Client: What chemical problem does this site pose? The target is restriction endonuclease subunit S from Ligilactobacillus murinus, possibly just one domain of it, and the binder is a 71-residue minibinder.

Target: AWELRKLGDIVKWKKGRKLTKAVINECGKGNEVIHYADLYKFAPVIENGIHWSVSEEGTLIPKNSLLFPMSDVTPGGLARTTTITKNNVRAGGDILIGTIKNGISAQFLSYYINLYYRDIIPLVTGTTVRHINSNDLNSLNTIIPNEKEQKYVKNYFNIIENLITLHQRIEKISS

Starting binder: SVKEMKEEVEKMKKEVEKASKQYEKIKKAMGEESPKARQFLSPLKSILDFFKEELKKFEKKLKEAEEKAAQ

Folding the sequences together gives this model.
């Protein structure tokens, strides 16, 4: 059965901490970590990040979690999120970690939030959705299909993502 | 180029057709009659309709560009 829910009803929030650029590397030394700036480079669902640290700083990311950048100084970071499927990854400062209730897929929600709030709403309305803290995010409306229906909706959003890309290309060619 | 635009517009047309088919699958799975189903389906329909209209605009621009190139 389909349920309309606010994000705040299905998420448990934590914050990342520490892990400044001084203690992270690109060489694979130590354990994988995520810096808030990395989130602006990531797809909605990733297996691997791009940074590591020998430091034990940071907040361990639980399974089935959404990662939101808190330090958003650009429009491209609005309503942006990523989920990482790999275990034992730690999040640095200025990252909100939203762990999603069992039975609801963080991967589905990541696609939904990125496509609908980041990409579609600005395209069709000319307005942007901003978020800076968990209270802002708690008010975000979601519709939660059952597991099989989530796959249908995920497929739809994959097609819409292709359409956004094609639209941008055609706009450039025709300008 | 006109050739490049034609190729991309054709790709967009195919993706709109795929999205339409997938939307119909979602609509059938949810049963359109319930208020909750309509509330969920409405944004999906709006997204699809937006791209259908943009495709029409691009097809018109492509035809105009093709006619100008033929002159």
């Amino acid at each position: 059965a389909w349920e309309l829910r606010k994000l705040g009803d299905i998420v448990k929030w934590k914050k990342g901490r520490k892990l400044t650029k001084a203690v992270i590397n690109e060489c694979g030394k130590g354990n994988e970590v995520i810096h808030y700036a990395d989130l602006y480079k990531f797809a909605p669902v990733i297996e691997n990040g791009i940074h590591w640290s020998v430091s034990e700083e940071g907040t361990l990311i639980p399974k089935n979690s959404l990662l939101f950048p808190m330090s958003d100084v650009t429009p491209g970071g609005l309503a942006r999120t990523t989920t990482i499927t790999k275990n034992n990854v730690r999040a640095g400062g200025d990252i909100l970690i939203g762990t999603i209730k069992n039975g609801i897929s963080a991967q589905f929600l990541s696609y939904y939030i990125n496509l609908y709030y980041r990409d579609i709403i600005p395209l069709v309305t000319g307005t942007t959705v901003r978020h800076i803290n968990s209270n802002d995010l708690n008010s975000l409306n979601t519709i939660i299909p059952n597991e099989k229906e989530q796959k249908y909706v995920k497929n739809y959003f994959n097609i819409i993502e292709n359409l956004i890309t094609l639209h941008q290309r055609i706009e450039k060619i025709s300008s | 180029s006109v050739k490049e635009m034609k190729e991309e517009v054709e790709k967009m047309k195919k993706e709109v057709e795929k999205a339409s088919k997938q939307y119909e699958k979602i609509k059938k799975a949810m049963g359109e009659e319930s208020p909750k189903a309509r509330q969920f389906l409405s944004p999906l329909k709006s997204i699809l309709d937006f791209f259908k209209e943009e495709l029409k605009k691009f097809e018109k621009k492509l035809k105009e560009a093709e006619e100008k190139a033929a002159q």

Consultant: The site is a largely helical surface where leucines, isoleucines and aromatic rings lie among charged and polar groups. The binder's two helices must cover the greasy parts without leaving polar groups buried and unpartnered. Every structure and effect on binding here comes from computation, not experiment.

Client: Each trial mutates the best binder so far, the parent sequence. What happens with glutamine 22 to methionine and methionine 30 to phenylalanine in helix 1, plus phenylalanine 40 to methionine in helix 2?

Consultant: The set is predicted to be harmless but brings no gain, so the parent stays. Met22 cannot keep glutamine's hydrogen bond to the target's Tyr152 backbone. Phe30 adds contact with target Glu149, while Met40 trades target Ile143 and Val153 for Glu3. Gains and losses may cancel.

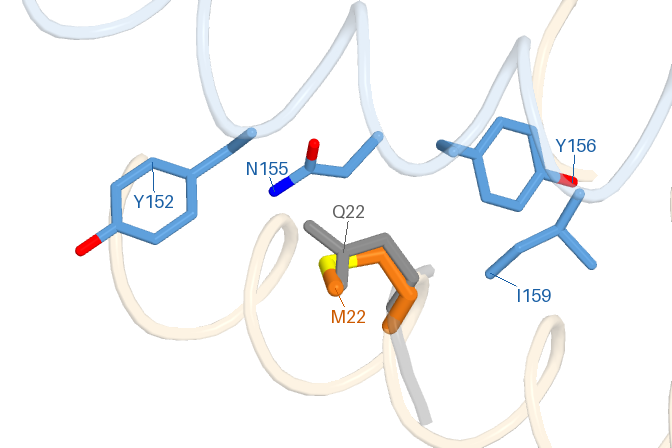
Glutamine 22 to methionine near target Tyr152, Asn155, Tyr156 and Ile159, with the old side chain gray, the new one orange and target residues blue. In every panel, a dashed line is a polar contact in that particular model; some don't hold up in repeat predictions, and the text doesn't count them.

Client: What about alanine 19 to leucine, in helix 1?

Consultant: It is predicted to be tolerated, without benefit. Alanine only grazes the target's Tyr156, Ile159, Ile160 and Leu163, whereas leucine settles against them. Binder Phe51 loses target Ile160, however, so contact may simply be redistributed.

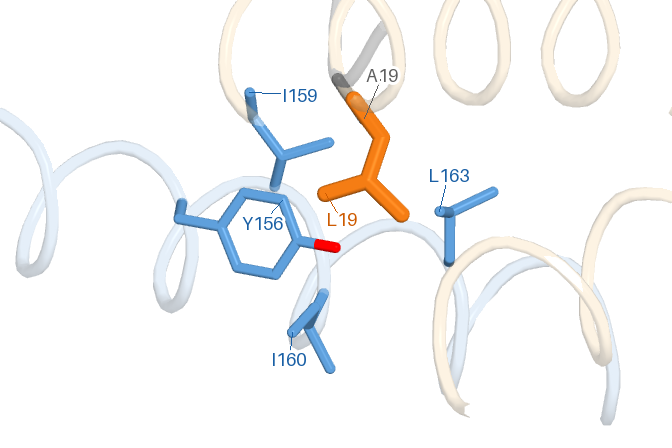
Alanine 19 to leucine beside target Tyr156, Ile159, Ile160 and Leu163.

Client: And lysine 11 to valine, phenylalanine 40 to tryptophan and phenylalanine 58 to isoleucine?

Consultant: They come out level in the prediction. Val11 removes a positive charge near the target's Arg169. Trp40 reaches target Phe108, Tyr112 and Thr142 and hydrogen-bonds to the Ile143 backbone. But Ile58, further along helix 2, gives up target His167 and Glu171, and several helix 1 contacts disappear, perhaps offsetting those additions.

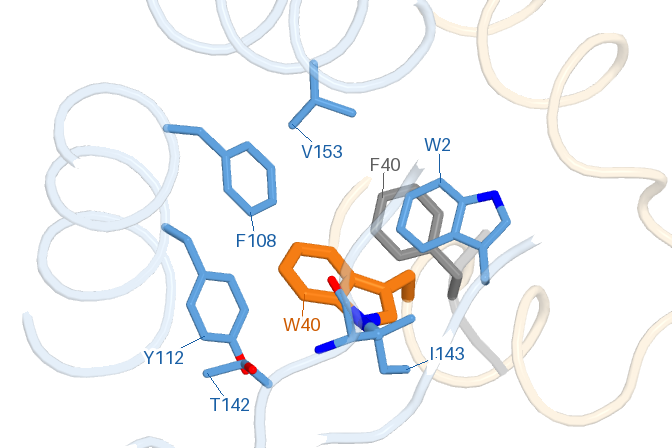
Phenylalanine 40 to tryptophan among target Trp2, Phe108, Tyr112, Thr142, Ile143 and Val153.

Client: How about methionine 5 to leucine, lysine 25 to isoleucine and proline 43 to arginine?

Consultant: This combination outperforms in silico and becomes the parent sequence. In helix 1, Leu5 keeps the target's Ile173 but loses Ser174, and Ile25 lies against target Tyr152 where lysine had no lasting partner. In helix 2, Arg43 adds target Leu115 to proline's contact with Tyr116. Extra nonpolar coverage may help, but this trial cannot credit any single mutation.

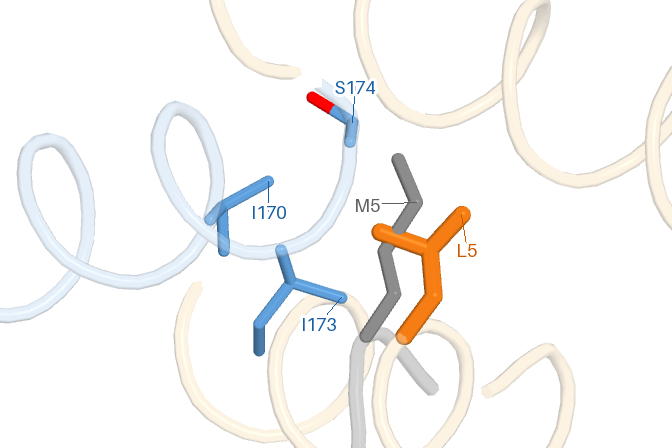
Methionine 5 to leucine near target Ile170, Ile173 and Ser174.

Client: What does lysine 36 to histidine do, in helix 2?

Consultant: The predicted effect is neutral. The ring keeps lysine's contact with the target's Ile143 and adds Leu4, while binder Met30 loses target Glu149. Lysine's charge seems dispensable here.

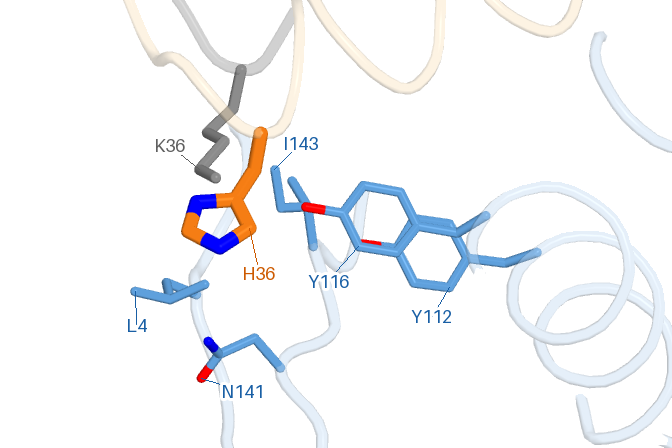
Lysine 36 to histidine near target Leu4, Tyr112, Tyr116, Asn141 and Ile143.

Client: Suppose we combine glutamate 4 to valine, valine 16 to alanine and phenylalanine 58 to valine?

Consultant: These are predicted to be tolerated, with no advantage. Val4 still meets the target's Ile173, Ala16 nearly loses Leu163, and Val58 retains only Ile170. Binder Met12 gains target His167, which may partly compensate for the smaller side chains.

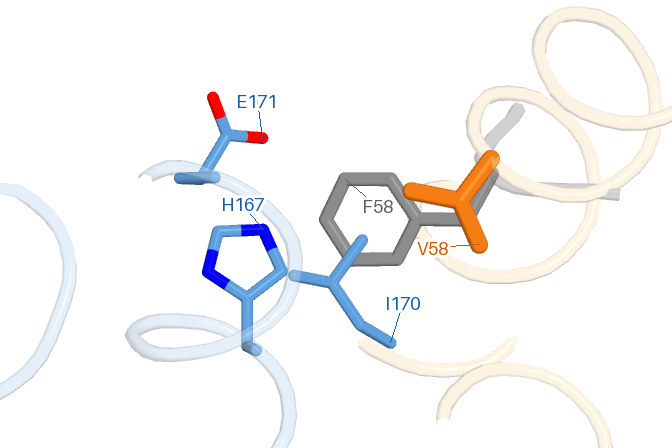
Phenylalanine 58 to valine beside target His167, Ile170 and Glu171.

Client: And glutamate 8 to glutamine, glutamate 15 to arginine and isoleucine 47 to leucine?

Consultant: The prediction puts them alongside the parent. Gln8 replaces a salt bridge to the target's Arg169 with a hydrogen bond, and Arg15 loses the hydrogen bond to target Asn162. Leu47 exchanges target Ile160 for Ile121 and Phe157. Those helix 1 polar interactions appear negotiable, unless Leu47 masks their loss.

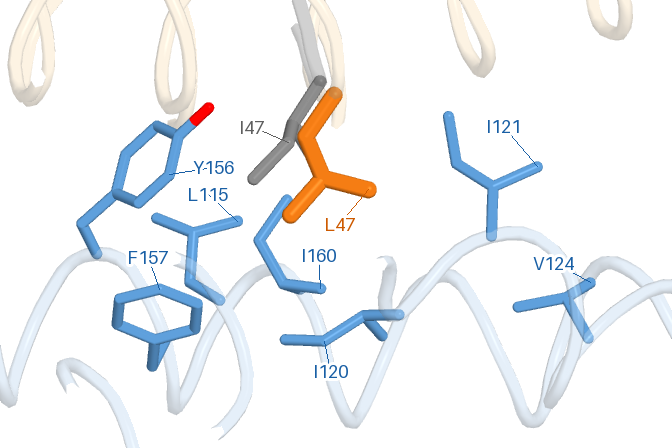
Isoleucine 47 to leucine among target Leu115, Ile120, Ile121, Val124, Tyr156, Phe157 and Ile160.

Client: What about phenylalanine 51 to tyrosine, in helix 2?

Consultant: It comes out ahead in the prediction and is carried forward. The ring keeps the target's Leu163 and His167 but leaves Ile160 and Ile164. Elsewhere, binder Glu15 regains contact with target Asn162, and binder Phe40 with target Ile143. The hydroxyl might suit the polar surroundings of the histidine, but no new hydrogen bond appears, so the contacts don't clearly explain the gain.

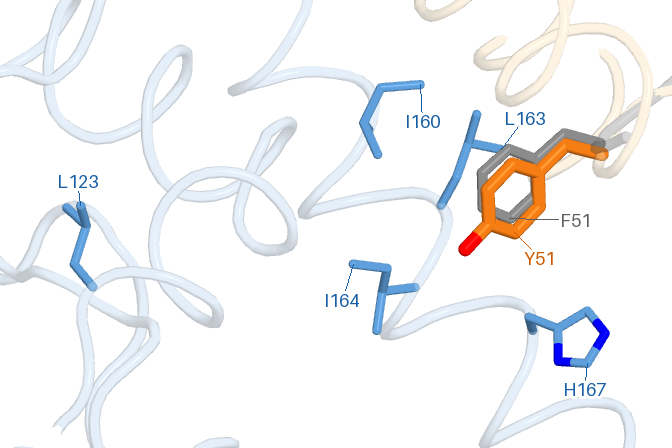
Phenylalanine 51 to tyrosine near target Leu123, Ile160, Leu163, Ile164 and His167.

Client: How does methionine 12 to phenylalanine fare, in helix 1?

Consultant: It is predicted to be harmless, and no better. Methionine touches the target's Ile170, and the ring extends to Leu163, Leu166 and His167. Binder Tyr51 meanwhile shifts from target His167 to Ile160, suggesting that the rings share one surface.

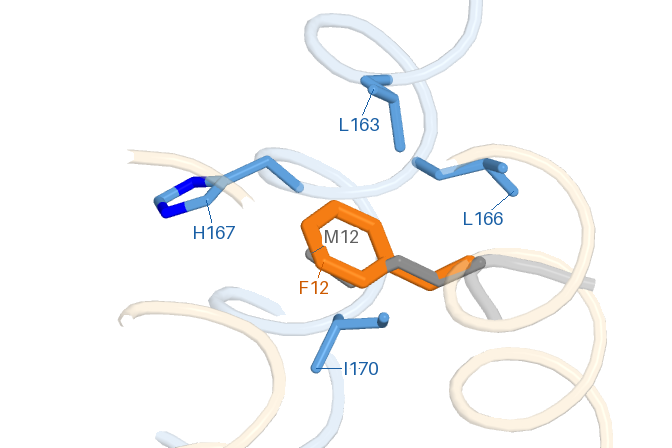
Methionine 12 to phenylalanine beside target Leu163, Leu166, His167 and Ile170.

Client: And alanine 19 to leucine, on the present parent?

Consultant: Here it underperforms in silico and is dropped. Leucine again reaches the target's Tyr156, Ile159, Ile160 and Leu163, but binder Lys18 loses target Ile159 and binder Ile47 loses target Phe157. In both backgrounds the extra bulk seems to displace other contacts, at a greater cost in this one.

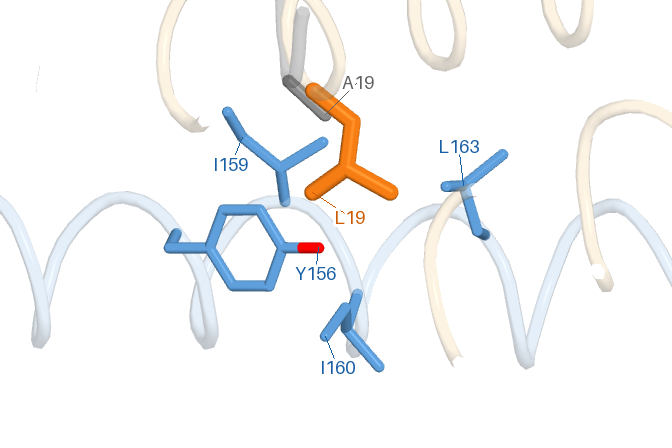
Alanine 19 to leucine among target Tyr156, Ile159, Ile160 and Leu163.

Client: What about glutamate 4 to aspartate, near the start of helix 1?

Consultant: The predicted effect is negligible. The shorter side chain all but loses the target's Ile173, so this peripheral contact probably contributes little.

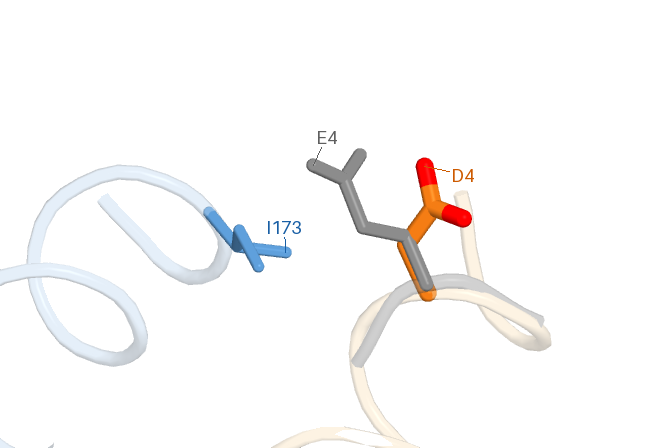
Glutamate 4 to aspartate beside target Ile173.

Client: What happens with glutamine 22 to histidine, lysine 36 to arginine and phenylalanine 40 to lysine?

Consultant: They are predicted to be severely damaging and are discarded. The binder can no longer be placed reliably, so its new contacts are unknown. In the parent, Gln22 hydrogen-bonds to the target's Tyr152 backbone, Lys36 touches target Ile143, and Phe40 nestles among target Trp2, Tyr112, Leu115, Tyr116, Ile143 and Val153. A charge in that hydrophobic pocket is a plausible cause, since methionine and tryptophan were accommodated, but no mutation is isolated.

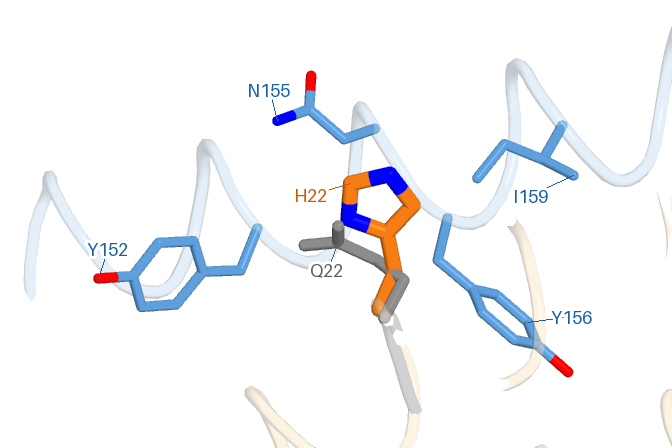
Glutamine 22 to histidine, laid onto the parent's pose, near target Tyr152, Asn155, Tyr156 and Ile159.

Client: And leucine 44 to alanine, in helix 2?

Consultant: It is predicted to be tolerated, though not an improvement. Contact with the target's Phe157 goes, but the hydrogen bond to target Tyr156 survives because it uses the binder's backbone. New contacts from binder Ala19 and Tyr51 may balance the losses.

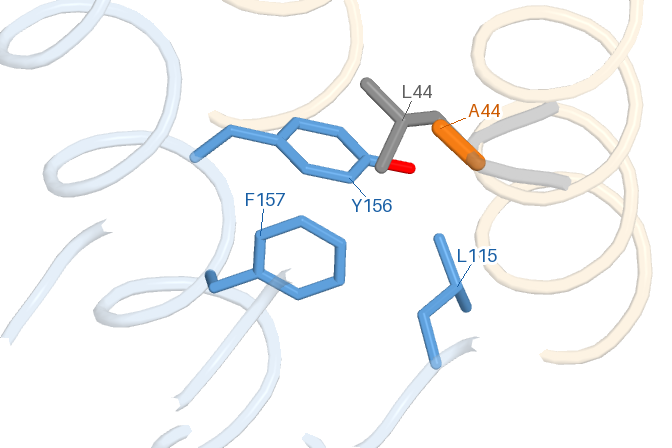
Leucine 44 to alanine near target Leu115, Tyr156 and Phe157.

Client: How about glutamine 39 to aspartate, also in helix 2?

Consultant: The predicted effect is positive, and this becomes the parent sequence. Glutamine merely rests against the target's Tyr116, whereas aspartate hydrogen-bonds to it. A carboxylate is a good acceptor for a tyrosine hydroxyl, which likely accounts for the gain.

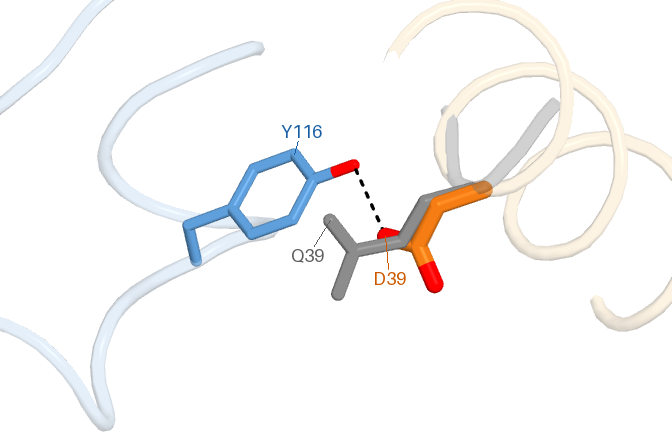
Glutamine 39 to aspartate beside target Tyr116.

Client: What does arginine 43 to proline do?

Consultant: It comes out far behind in the prediction, so arginine stays. In this parent, Arg43 lies along the target's Leu115 and Tyr116 and hydrogen-bonds to the Leu115 backbone, despite the like charge of target Arg118 nearby. Proline cannot donate that bond. Helix 2 gains contacts with target Ile120, Ile121 and Val124, but binder Asp39 loses its hydrogen bond to target Tyr116. Arginine therefore seems to hold this stretch in position, and may have contributed to the earlier three-mutation gain.

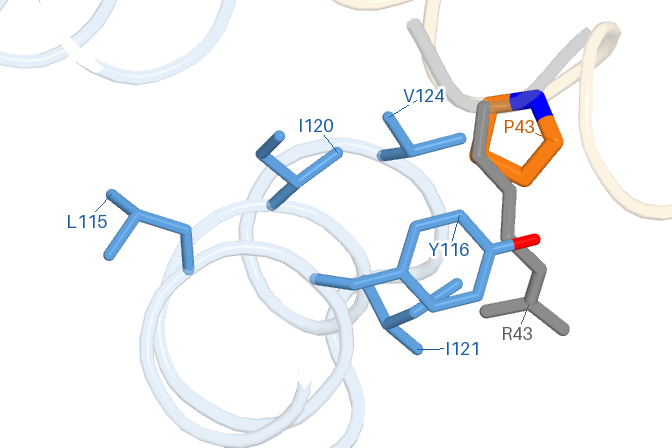
Arginine 43 to proline near target Leu115, Tyr116, Ile120, Ile121 and Val124.

Client: And lysine 11 to leucine, in helix 1?

Consultant: It performs like the parent in silico. Leucine keeps contact with the target's Leu166 and removes the positive charge near Arg169, so that repulsion is probably weak.

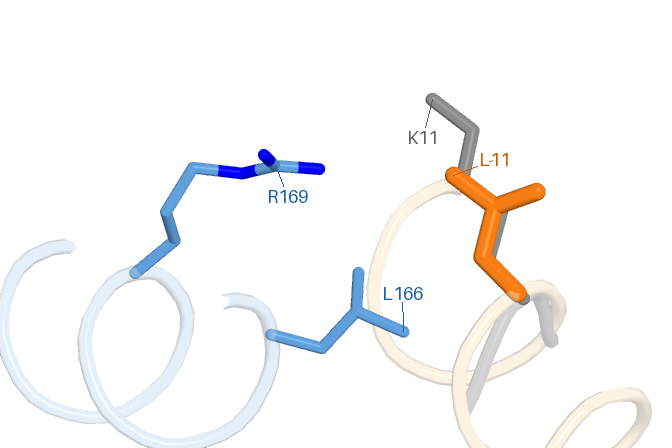
Lysine 11 to leucine beside target Leu166 and Arg169.

Client: What about lysine 11 to glutamate?

Consultant: The prediction is again unchanged. Glutamate touches the target's Leu166 but forms no salt bridge with Arg169. This position seems indifferent to charge.

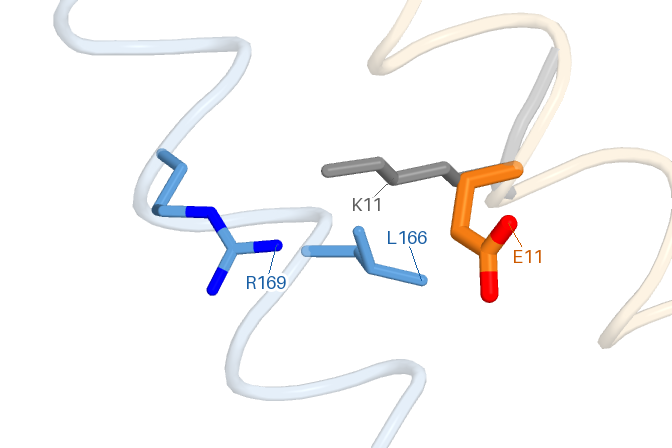
Lysine 11 to glutamate beside target Leu166 and Arg169.

Client: And glutamine 22 to glutamate?

Consultant: It is predicted to be harmless, without a gain. Lacking the amide donor, glutamate loses the hydrogen bond to the target's Tyr152 backbone, along with the Ile159 contact, but keeps Asn155 and Tyr156. As the methionine variant also suggested, that bond looks optional.

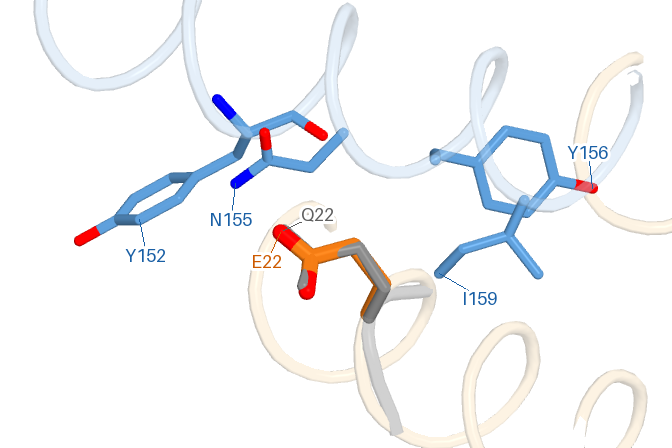
Glutamine 22 to glutamate near target Tyr152, Asn155, Tyr156 and Ile159.

Client: Which design is best overall?

Consultant: The one carrying methionine 5 to leucine, lysine 25 to isoleucine, glutamine 39 to aspartate, proline 43 to arginine and phenylalanine 51 to tyrosine. It comes out far ahead of the start in the prediction, with a confidently modelled interface.

Final binder: SVKELKEEVEKMKKEVEKASKQYEIIKKAMGEESPKARDFLSRLKSILDFYKEELKKFEKKLKEAEEKAAQ

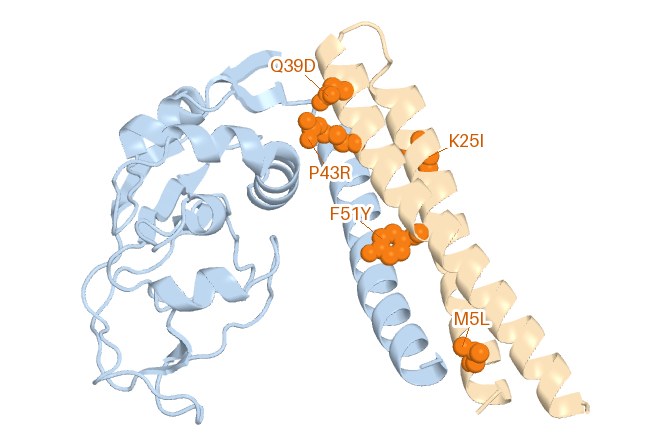
The final complex, with the target pale blue, the binder pale orange and side chains that differ from the start as orange spheres.

Client: So what does this target want from a binder?

Consultant: The predictions favor hydrophobic coverage secured by well-placed hydrogen bonds. Helix 2 gives the clearest preferences: aspartate at 39 to bond with the target's Tyr116, arginine at 43 to reach the target's Leu115 backbone, and tyrosine at 51 against target Leu163 and His167. Position 40 appears to want a large nonpolar side chain beside target Trp2.

Helix 1 supplies much of the coverage, with Ile25 and Ile26 at the target's Tyr152, and Leu5, Val9 and Met12 along target Ile170 and Ile173, though their separate contributions are unresolved. Binder positions 4, 11 and 44 allow some variation.

The predictions argue against proline at 43, extra bulk at 19 and, less certainly, a positive charge at 40. A side chain that adds contacts may bring no predicted benefit if other binder residues lose theirs.